# Self-Study: A Nanobody Against a Bacillaceae Cupin

The target is a cupin from Bacillaceae; the sequence shown may be one domain of it.

Target sequence: MEKRSIKEAMEFNEDRFSKVDVFKTKNGTLFMLNFLPNQQMPAHNHPGYELYLHVTKGSGTFTIDGNDAEVEKNDVVHVAGDEQLSFRNTGENPVSIYVTMSRVKE

Starting nanobody design, the first reference (residues in both chains are numbered sequentially): QVQLVESGGGLVQAGGSLRLSCVVSGSTFSNRRMGWYRQAPGKQRELVAAINAKGKLTYVDSVKGRFTISKDNAKKTVYLQMNSLKPEDTADYFCNLMLDTREARFVWGQGTQVTVSS

Computed backbone of the complex, before any changes:
Amino acid sequence: MEKRSIKEAMEFNEDRFSKVDVFKTKNGTLFMLNFLPNQQMPAHNHPGYELYLHVTKGSGTFTIDGNDAEVEKNDVVHVAGDEQLSFRNTGENPVSIYVTMSRVKE
Amino acid sequence: QVQLVESGGGLVQAGGSLRLSCVVSGSTFSNRRMGWYRQAPGKQRELVAAINAKGKLTYVDSVKGRFTISKDNAKKTVYLQMNSLKPEDTADYFCNLMLDTREARFVWGQGTQVTVSS
């Protein structure tokens, strides 16, 4: 049994958004994304995986296949692996997003 | 307690210049990320420019080439030099300071109004 705190993965980088792993296994990765104001993650997808994005701090807007989803703390968004996902912190507050990324069996 | 006080706002005609100042009092100033933000009526407060702990500068696209952020560690002051001002730059301008990178806690000033007339 291993225990880790996602609170300890809340670490901001002044130059670009940060990605901090919490757990990494053969079947998936659990990690935190941290965005200071004006930081962004460019659009991309995750073939072979599915994602649950948990907003743990702040608020913002995901763009998923060109469609915006406004989110705030405690919201959870599901993203299929073939969907294009991006995020930009356009607000004044820091944003942290806890991501569970799991391999999809075929 | 850390306190931030902005000054230098005012009324200026389009094409003009203003220099905003943000004086930090209280605890430690040096090696902290500081930023200037603005809030136009009816809009969210947005980043304008930032200077990180290592002195790296960040600007939003709408102000690149017109605005310059700088700091004077001896005076515990961060400046925003605003040149070639446009009516769309009209806003309340706020400075902030980041206390730490673990939680990204910010301290804010009260703001200074900039009005750019056409």

Every structure here is a computed model, and every verdict on binding is read from such models; nothing was measured in a laboratory.

## Where CDR1 and CDR3 meet the target

Q: The first design carries one mutation in the binder's CDR3, R102->K. Does it compromise predicted binding relative to the reference?

A: No, it's a predicted improvement, and this design becomes the new reference. In the starting model, R102 forms a salt bridge with the target's E11 and its side chain hydrogen-bonds to the backbone of E8. K102 pairs with E8 instead, and its side chain hydrogen-bonds to the backbone of both E8 and M10. The neighboring T101 also gains a hydrogen bond to E11. Lysine keeps the positive charge, which probably suits this acidic stretch of the target.

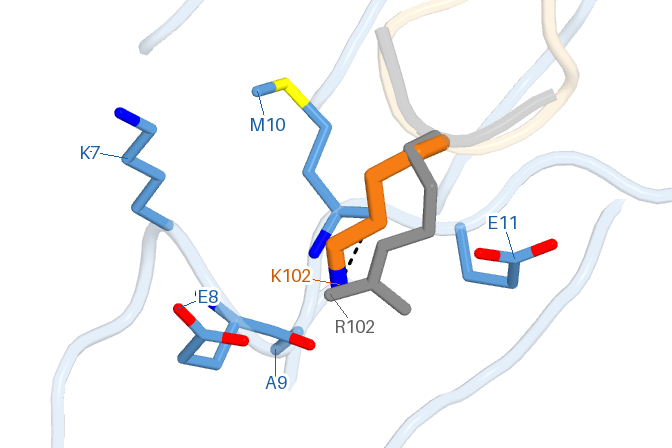
Close-up of R102->K, with the old side chain gray, the new one orange and the target's residues, including E8, M10 and E11, blue. Here and below, any dashes link polar atoms that lie close in one sampled model; some don't hold up in repeat predictions, and the text doesn't count them.

Q: Next comes R33->W, in the binder's CDR1. What would you expect it to do to the strength of binding, if anything?

A: Probably weaken it, so the K102 design remains the reference. R33 rests against E14 and L36 of the target, while W33 keeps only E14. K102 also loses its hydrogen bond to the backbone of M10. The lost contacts may account for the decline, although tryptophan is not an obvious mismatch for a nonpolar residue like L36.

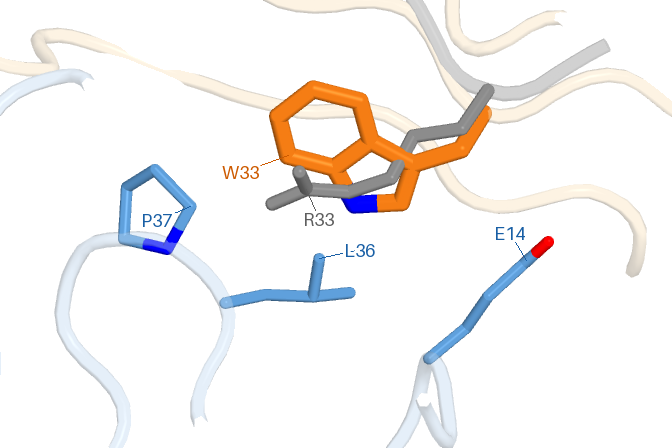
Close-up of R33->W, with the target's E14, L36 and P37.

Q: Should I expect T101->W, in CDR3, to boost binding?

A: No, expect a decline; the reference is unchanged. T101 holds the target through a hydrogen bond to E11 and another, backbone to backbone, with F12. W101 has neither, and makes only slight contact with M10. The whole binder shifts: R33 now pairs with E14 but leaves L36, and Y37 lets go of P37 and E92. The bulk of tryptophan probably doesn't fit where the small, polar threonine sat.

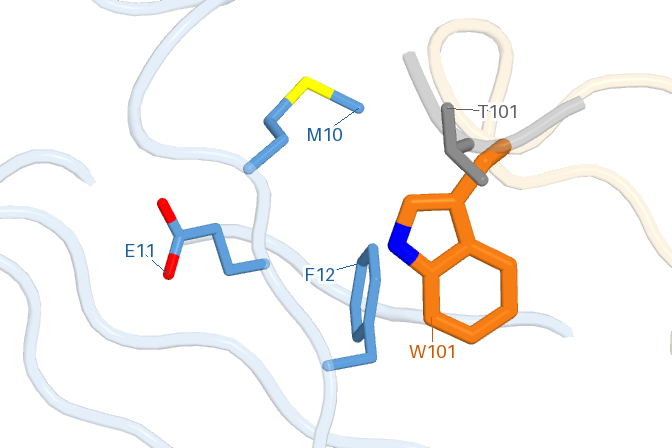
Close-up of T101->W, the old binder laid onto the new pose, with the target's M10, E11 and F12.

Q: Does R33->K, back in CDR1, compromise predicted binding?

A: Yes, it compromises it badly, and the reference stands. R33 touches E14 and L36, but with K33 the model no longer places the binder reliably, so there are no new contacts to compare. Since lysine keeps the positive charge, charge alone is probably not what this position contributes. The contacts explain no more than that.

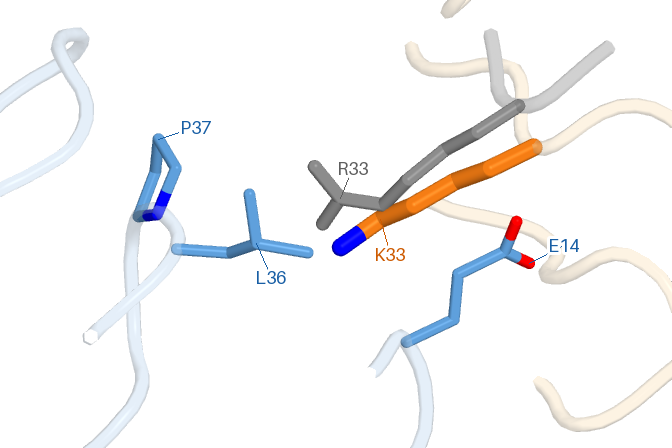
Close-up of R33->K, with the target's E14, L36 and P37.

## Across CDR2 and CDR3

Q: Four mutations arrive together: N52->K and K56->G in CDR2, T101->I and A104->S in CDR3. What would you expect them to do to binding?

A: Probably weaken it greatly, leaving the reference in place. K52 gains a salt bridge with the target's D15, and S104 swaps contact with F12 and P94 for a hydrogen bond to K57. I101 rests against F12, L36 and P94 but loses both of T101's hydrogen bonds. G56 gives up a slight contact with D15, and elsewhere R33 leaves L36 and Y37 leaves P37. With gains and losses mixed, the contacts don't explain so large a drop, and no single mutation can be blamed.

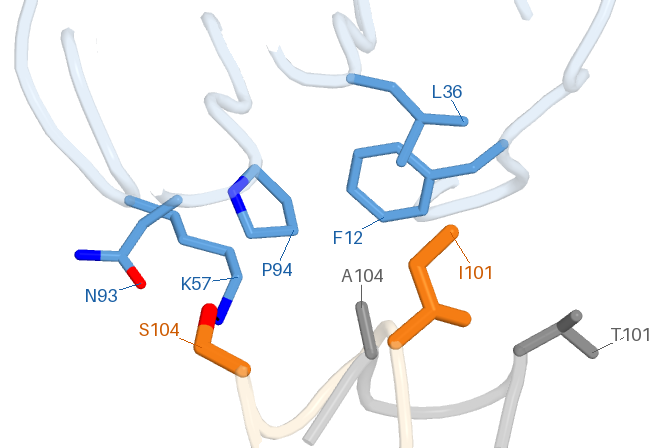
Close-up of T101->I and A104->S, the old binder laid onto the new pose, with the target's F12, L36, K57, N93 and P94.

Q: Should I expect A53->R in CDR2, combined with M98->L, K102->N and E103->L in CDR3, to boost binding?

A: No, expect a steep decline, with no change of reference. Before, A53's backbone hydrogen-bonds to E14, M98 rests against E14 and L36, K102 pairs with E8, and E103 lies against M10. Afterwards the model offers no trustworthy placement. Losing the positive charge at 102 may hurt beside E8, but the four mutations can't be separated.

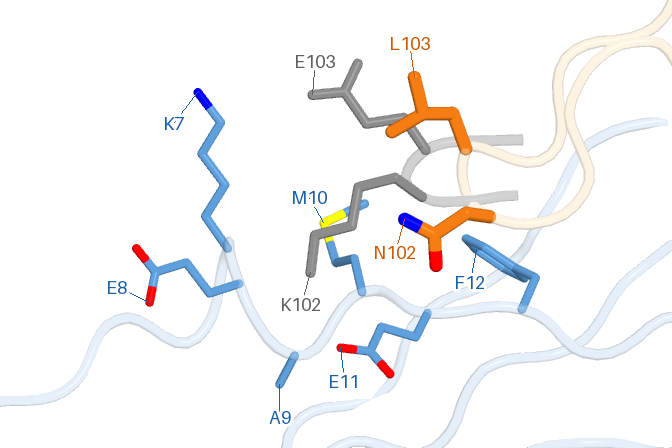
Close-up of K102->N and E103->L, with the target's E8, M10, E11 and F12 among the residues drawn.

Q: Does E103->F, in CDR3, compromise predicted binding?

A: No, it is expected to match the reference, which is kept. E103 rests against the target's M10; F103 does too, and reaches K7 as well. Meanwhile K102 loses some of its contact with E8. The small gain and small loss may roughly cancel.

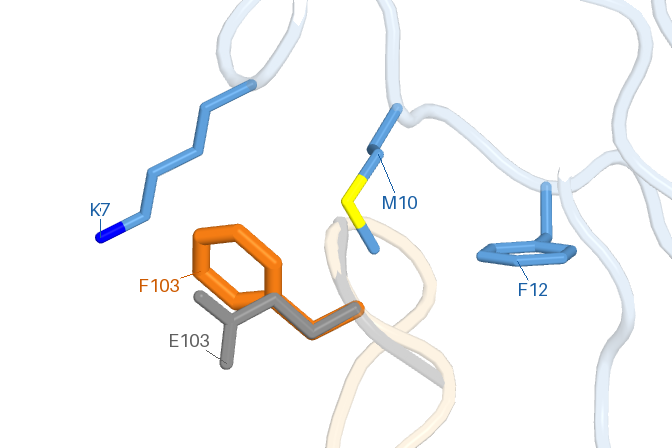
Close-up of E103->F, with the target's K7, M10 and F12.

Q: What would you expect from R33->Y in CDR1, N52->Y in CDR2 and K102->H in CDR3, made together?

A: Probably much weaker binding, so the reference holds. The old residues touch E14 and L36 (R33), E14 and D15 (N52), and E8 and M10 (K102). No dependable arrangement replaces them. Histidine is usually less positively charged than lysine, which may cost something beside E8, but the design doesn't show which mutation matters most.

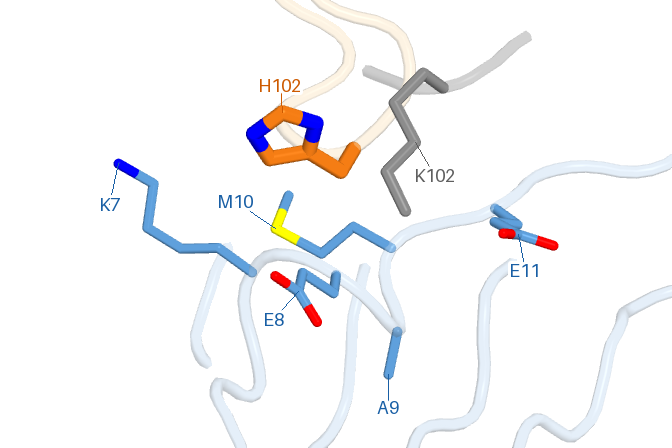
Close-up of K102->H, with the target's K7, E8, A9, M10 and E11.

## Along CDR3 and back to CDR2

Q: Should I expect F106->R, late in CDR3, to boost binding?

A: No, expect a large decline; the reference stays put. F106 rests against two of the target's prolines, P37 and P94. With R106, the model loses its reliable placement of the binder. A charged side chain is probably a poor substitute for an aromatic one on this nonpolar patch.

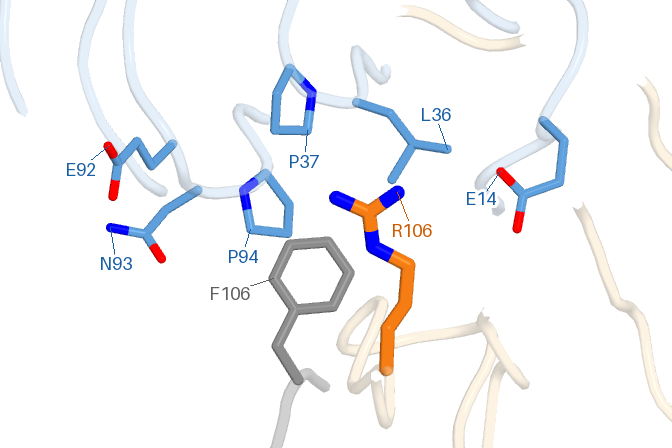
Close-up of F106->R, with the target's L36, P37, E92 and P94 among the residues drawn.

Q: Does A53->D, in CDR2, compromise predicted binding?

A: No, it comes out level with the reference, which is not replaced. A53's backbone hydrogen bond to E14 disappears, and D53 settles on nothing in the target. The binder shifts, so that R33 pairs with E14 while A50 and T58 rest against it, but R33 leaves L36 and Y37 leaves P37 and E92. The contacts don't settle why this is level, since T101->W brings a similar trade and is predicted to be worse.

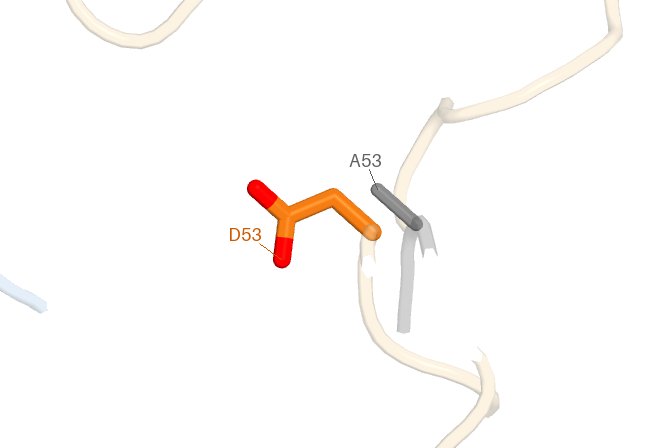
Close-up of A53->D, the old binder laid onto the new pose, where no target residue is close enough to be drawn.

Q: What would you expect E103->G, in CDR3, to do to the strength of binding?

A: Probably weaken it, and the reference remains. E103's contact with M10 is replaced by a backbone-to-backbone hydrogen bond with the same target residue. K102, however, loses its own hold on M10. Glycine has no side chain to lay against M10, so the new hydrogen bond may not make up for what is lost.

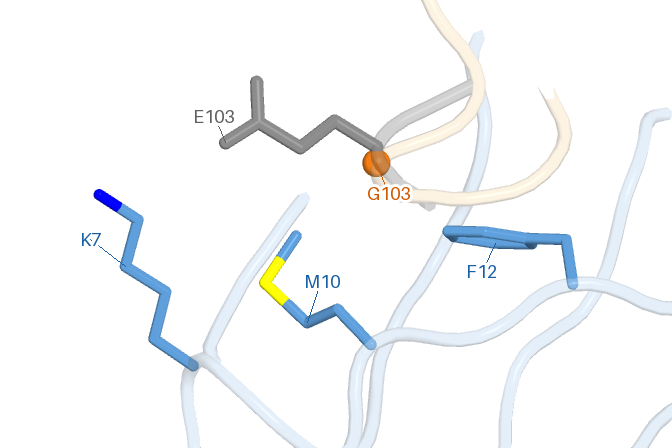
Close-up of E103->G, with the target's K7, M10 and F12.

Q: Should I expect R33->Y in CDR1, N52->H and K56->N in CDR2, and A104->F in CDR3 to boost binding as a set?

A: No, expect a sharp decline, with the reference as before. R33 and N52 lose their contacts with E14 and its neighbors, K56 its slight touch on D15, and A104 its place against F12 and P94, because the new model is not dependable. Phenylalanine may be too large where alanine sat, but the set doesn't isolate that.

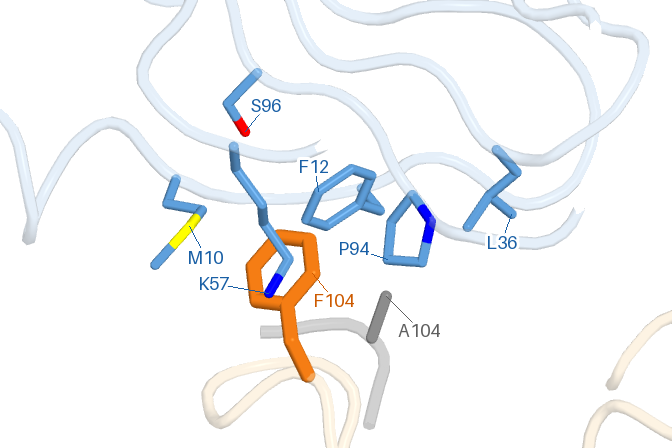
Close-up of A104->F, the variant laid onto the earlier design's pose, with the target's F12, L36, K57 and P94 among the residues drawn.

Q: Does E103->Y, in CDR3, compromise predicted binding?

A: No, it is predicted to match the reference, which carries on. Y103 rests against the target's M10 just as E103 does. An aromatic ring seems to be accepted here without adding anything.

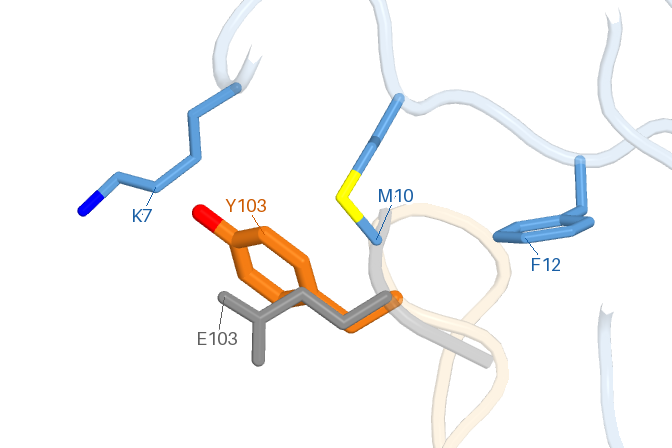
Close-up of E103->Y, with the target's K7, M10 and F12.

## The CDR2 side and its neighbors

Q: What would you expect N52->D, in CDR2, to do to the strength of binding?

A: Probably weaken it, so the reference is retained. N52 rests against E14 and hydrogen-bonds to D15. D52 still touches E14 but loses that hydrogen bond, and its negative charge now sits close to two negative target residues. Repulsion between like charges is the likely reason.

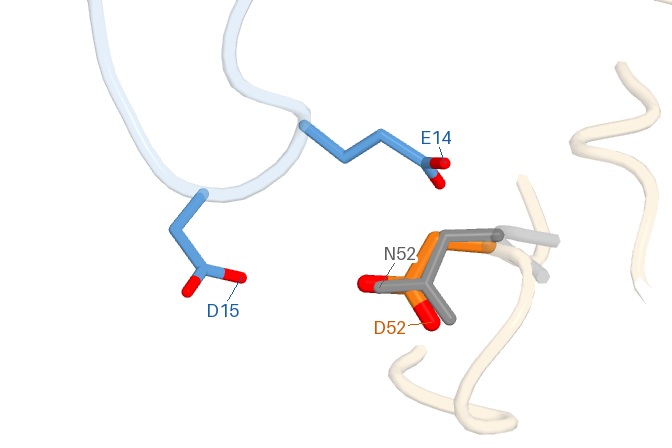
Close-up of N52->D, with the target's E14 and D15.

Q: Should I expect A53->N in CDR2, with M98->I, T101->N and K102->R in CDR3, to boost binding?

A: No, expect a decline; the reference doesn't move. The binder shifts. N53 reaches M10 and E11, I98 moves to F12 and P94, and N101 and R102 hydrogen-bond through their backbones to K57, R102 also to K73. R33 pairs with E14 but leaves L36, and Y37 leaves P37 and E92. The loss of the salt bridge between position 102 and E8 may contribute, but the mutations can't be told apart.

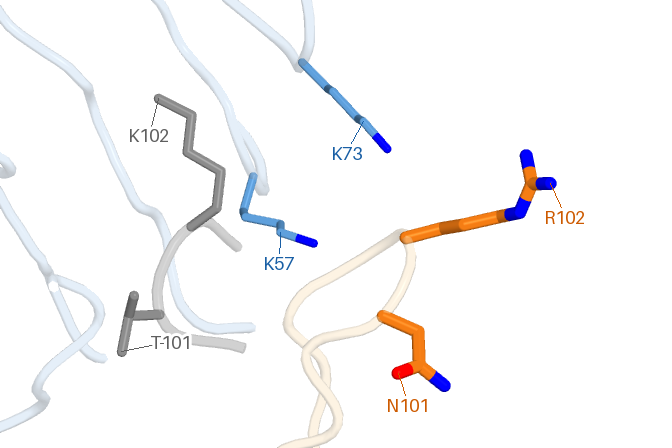
Close-up of T101->N and K102->R, the old binder laid onto the new pose, with the target's K57 and K73.

Q: Do N52->M and A53->T in CDR2, with E103->Y and A104->I in CDR3, compromise predicted binding?

A: Yes, they compromise it severely, and the reference survives. The earlier contacts with E14, D15, M10, F12 and P94 have no reliable counterpart in the new model. Because E103->Y alone matches the reference, the trouble probably involves the other three, perhaps the bulkier side chain at 104.

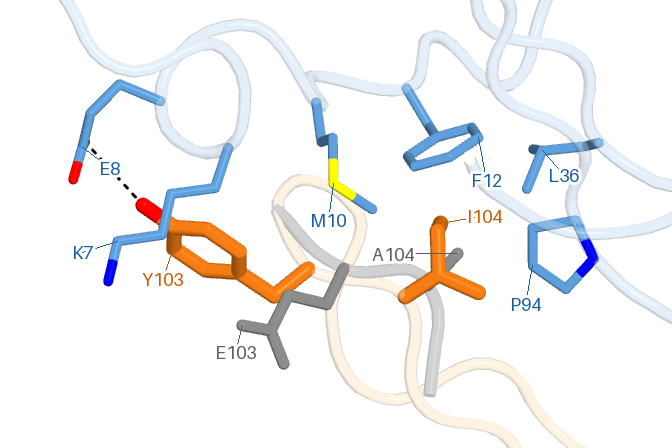
Close-up of E103->Y and A104->I, with the target's M10, F12, L36 and P94 among the residues drawn.

Q: What would you expect from R33->W in CDR1, N52->T and A53->S in CDR2, and E103->G in CDR3, made together?

A: Probably stronger binding, and this design becomes the new reference. W33 now touches both E14 and L36. T52 keeps E14 but drops D15, while S53 keeps the backbone hydrogen bond to E14 and adds one from its side chain. G103 bonds backbone to backbone with M10, K102 loses M10, and F106 gains L36. R33->W and E103->G are each predicted to be worse alone, so the benefit probably depends on the combination.

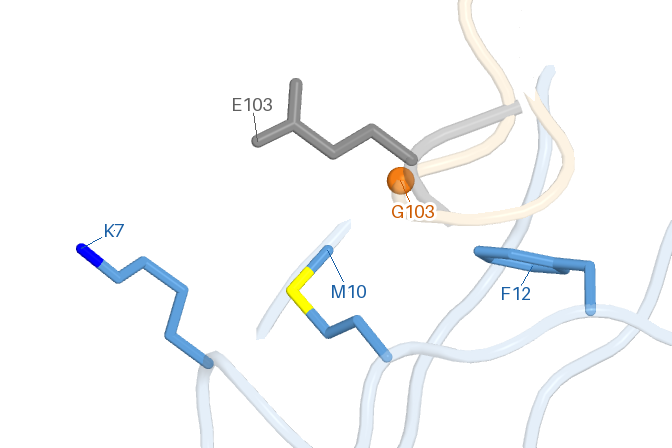
Close-up of E103->G within this design, with the target's K7, M10 and F12.

Q: Should I expect K56->R in CDR2, with D100->S and R105->E in CDR3, to boost binding?

A: Yes, a boost is likely, and the reference passes to this design. K56 makes only slight contact with D15, whereas R56 rests against it and forms a salt bridge. Positions 100 and 105 have no lasting contact with the target before or after. The new pairing of opposite charges is the likeliest reason, though no design tests K56->R alone.

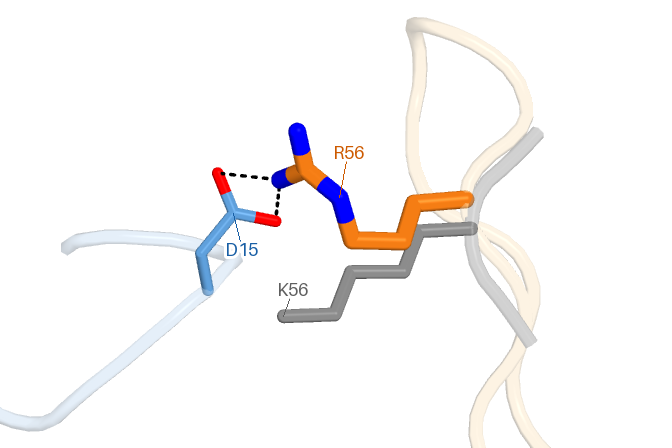
Close-up of K56->R, with the target's D15.

## What this target wants from a binder

The last reference is the best design overall, and it is predicted to be far better than the start.

Final design: QVQLVESGGGLVQAGGSLRLSCVVSGSTFSNRWMGWYRQAPGKQRELVAAITSKGRLTYVDSVKGRFTISKDNAKKTVYLQMNSLKPEDTADYFCNLMLSTKGAEFVWGQGTQVTVSS

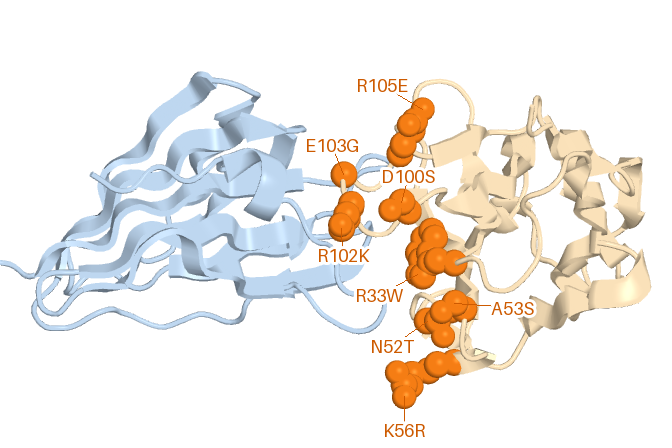
The whole final complex, target pale blue and binder pale orange, with the side chains that differ from the start shown as orange spheres.

The predictions favor a nonpolar core facing the target's L36, P37 and P94. F106 should stay aromatic, as arginine there is predicted to be very damaging. A104 is best left small: serine, phenylalanine and isoleucine all appear in much weaker designs, though never alone. Position 33 depends on its surroundings, since tryptophan does well only alongside other mutations, and lysine does badly.

Around E14 and D15, they favor small polar residues at 52 and 53 and a positive charge at 56. A negative charge at 52 is best avoided; at 53, aspartate is merely neutral.

Near E8, M10 and E11, T101 is worth keeping for its hydrogen bonds, as every replacement tried sits in a weaker design. Lysine at 102 helps early on, but it is not among the main contacts of the final model, so its role there is uncertain. Position 103 tolerates phenylalanine or tyrosine, while glycine pays off only in combination.

The broadest lesson is that a mutation's predicted value can change with its neighbors, so one that fails alone may merit another try in a new setting.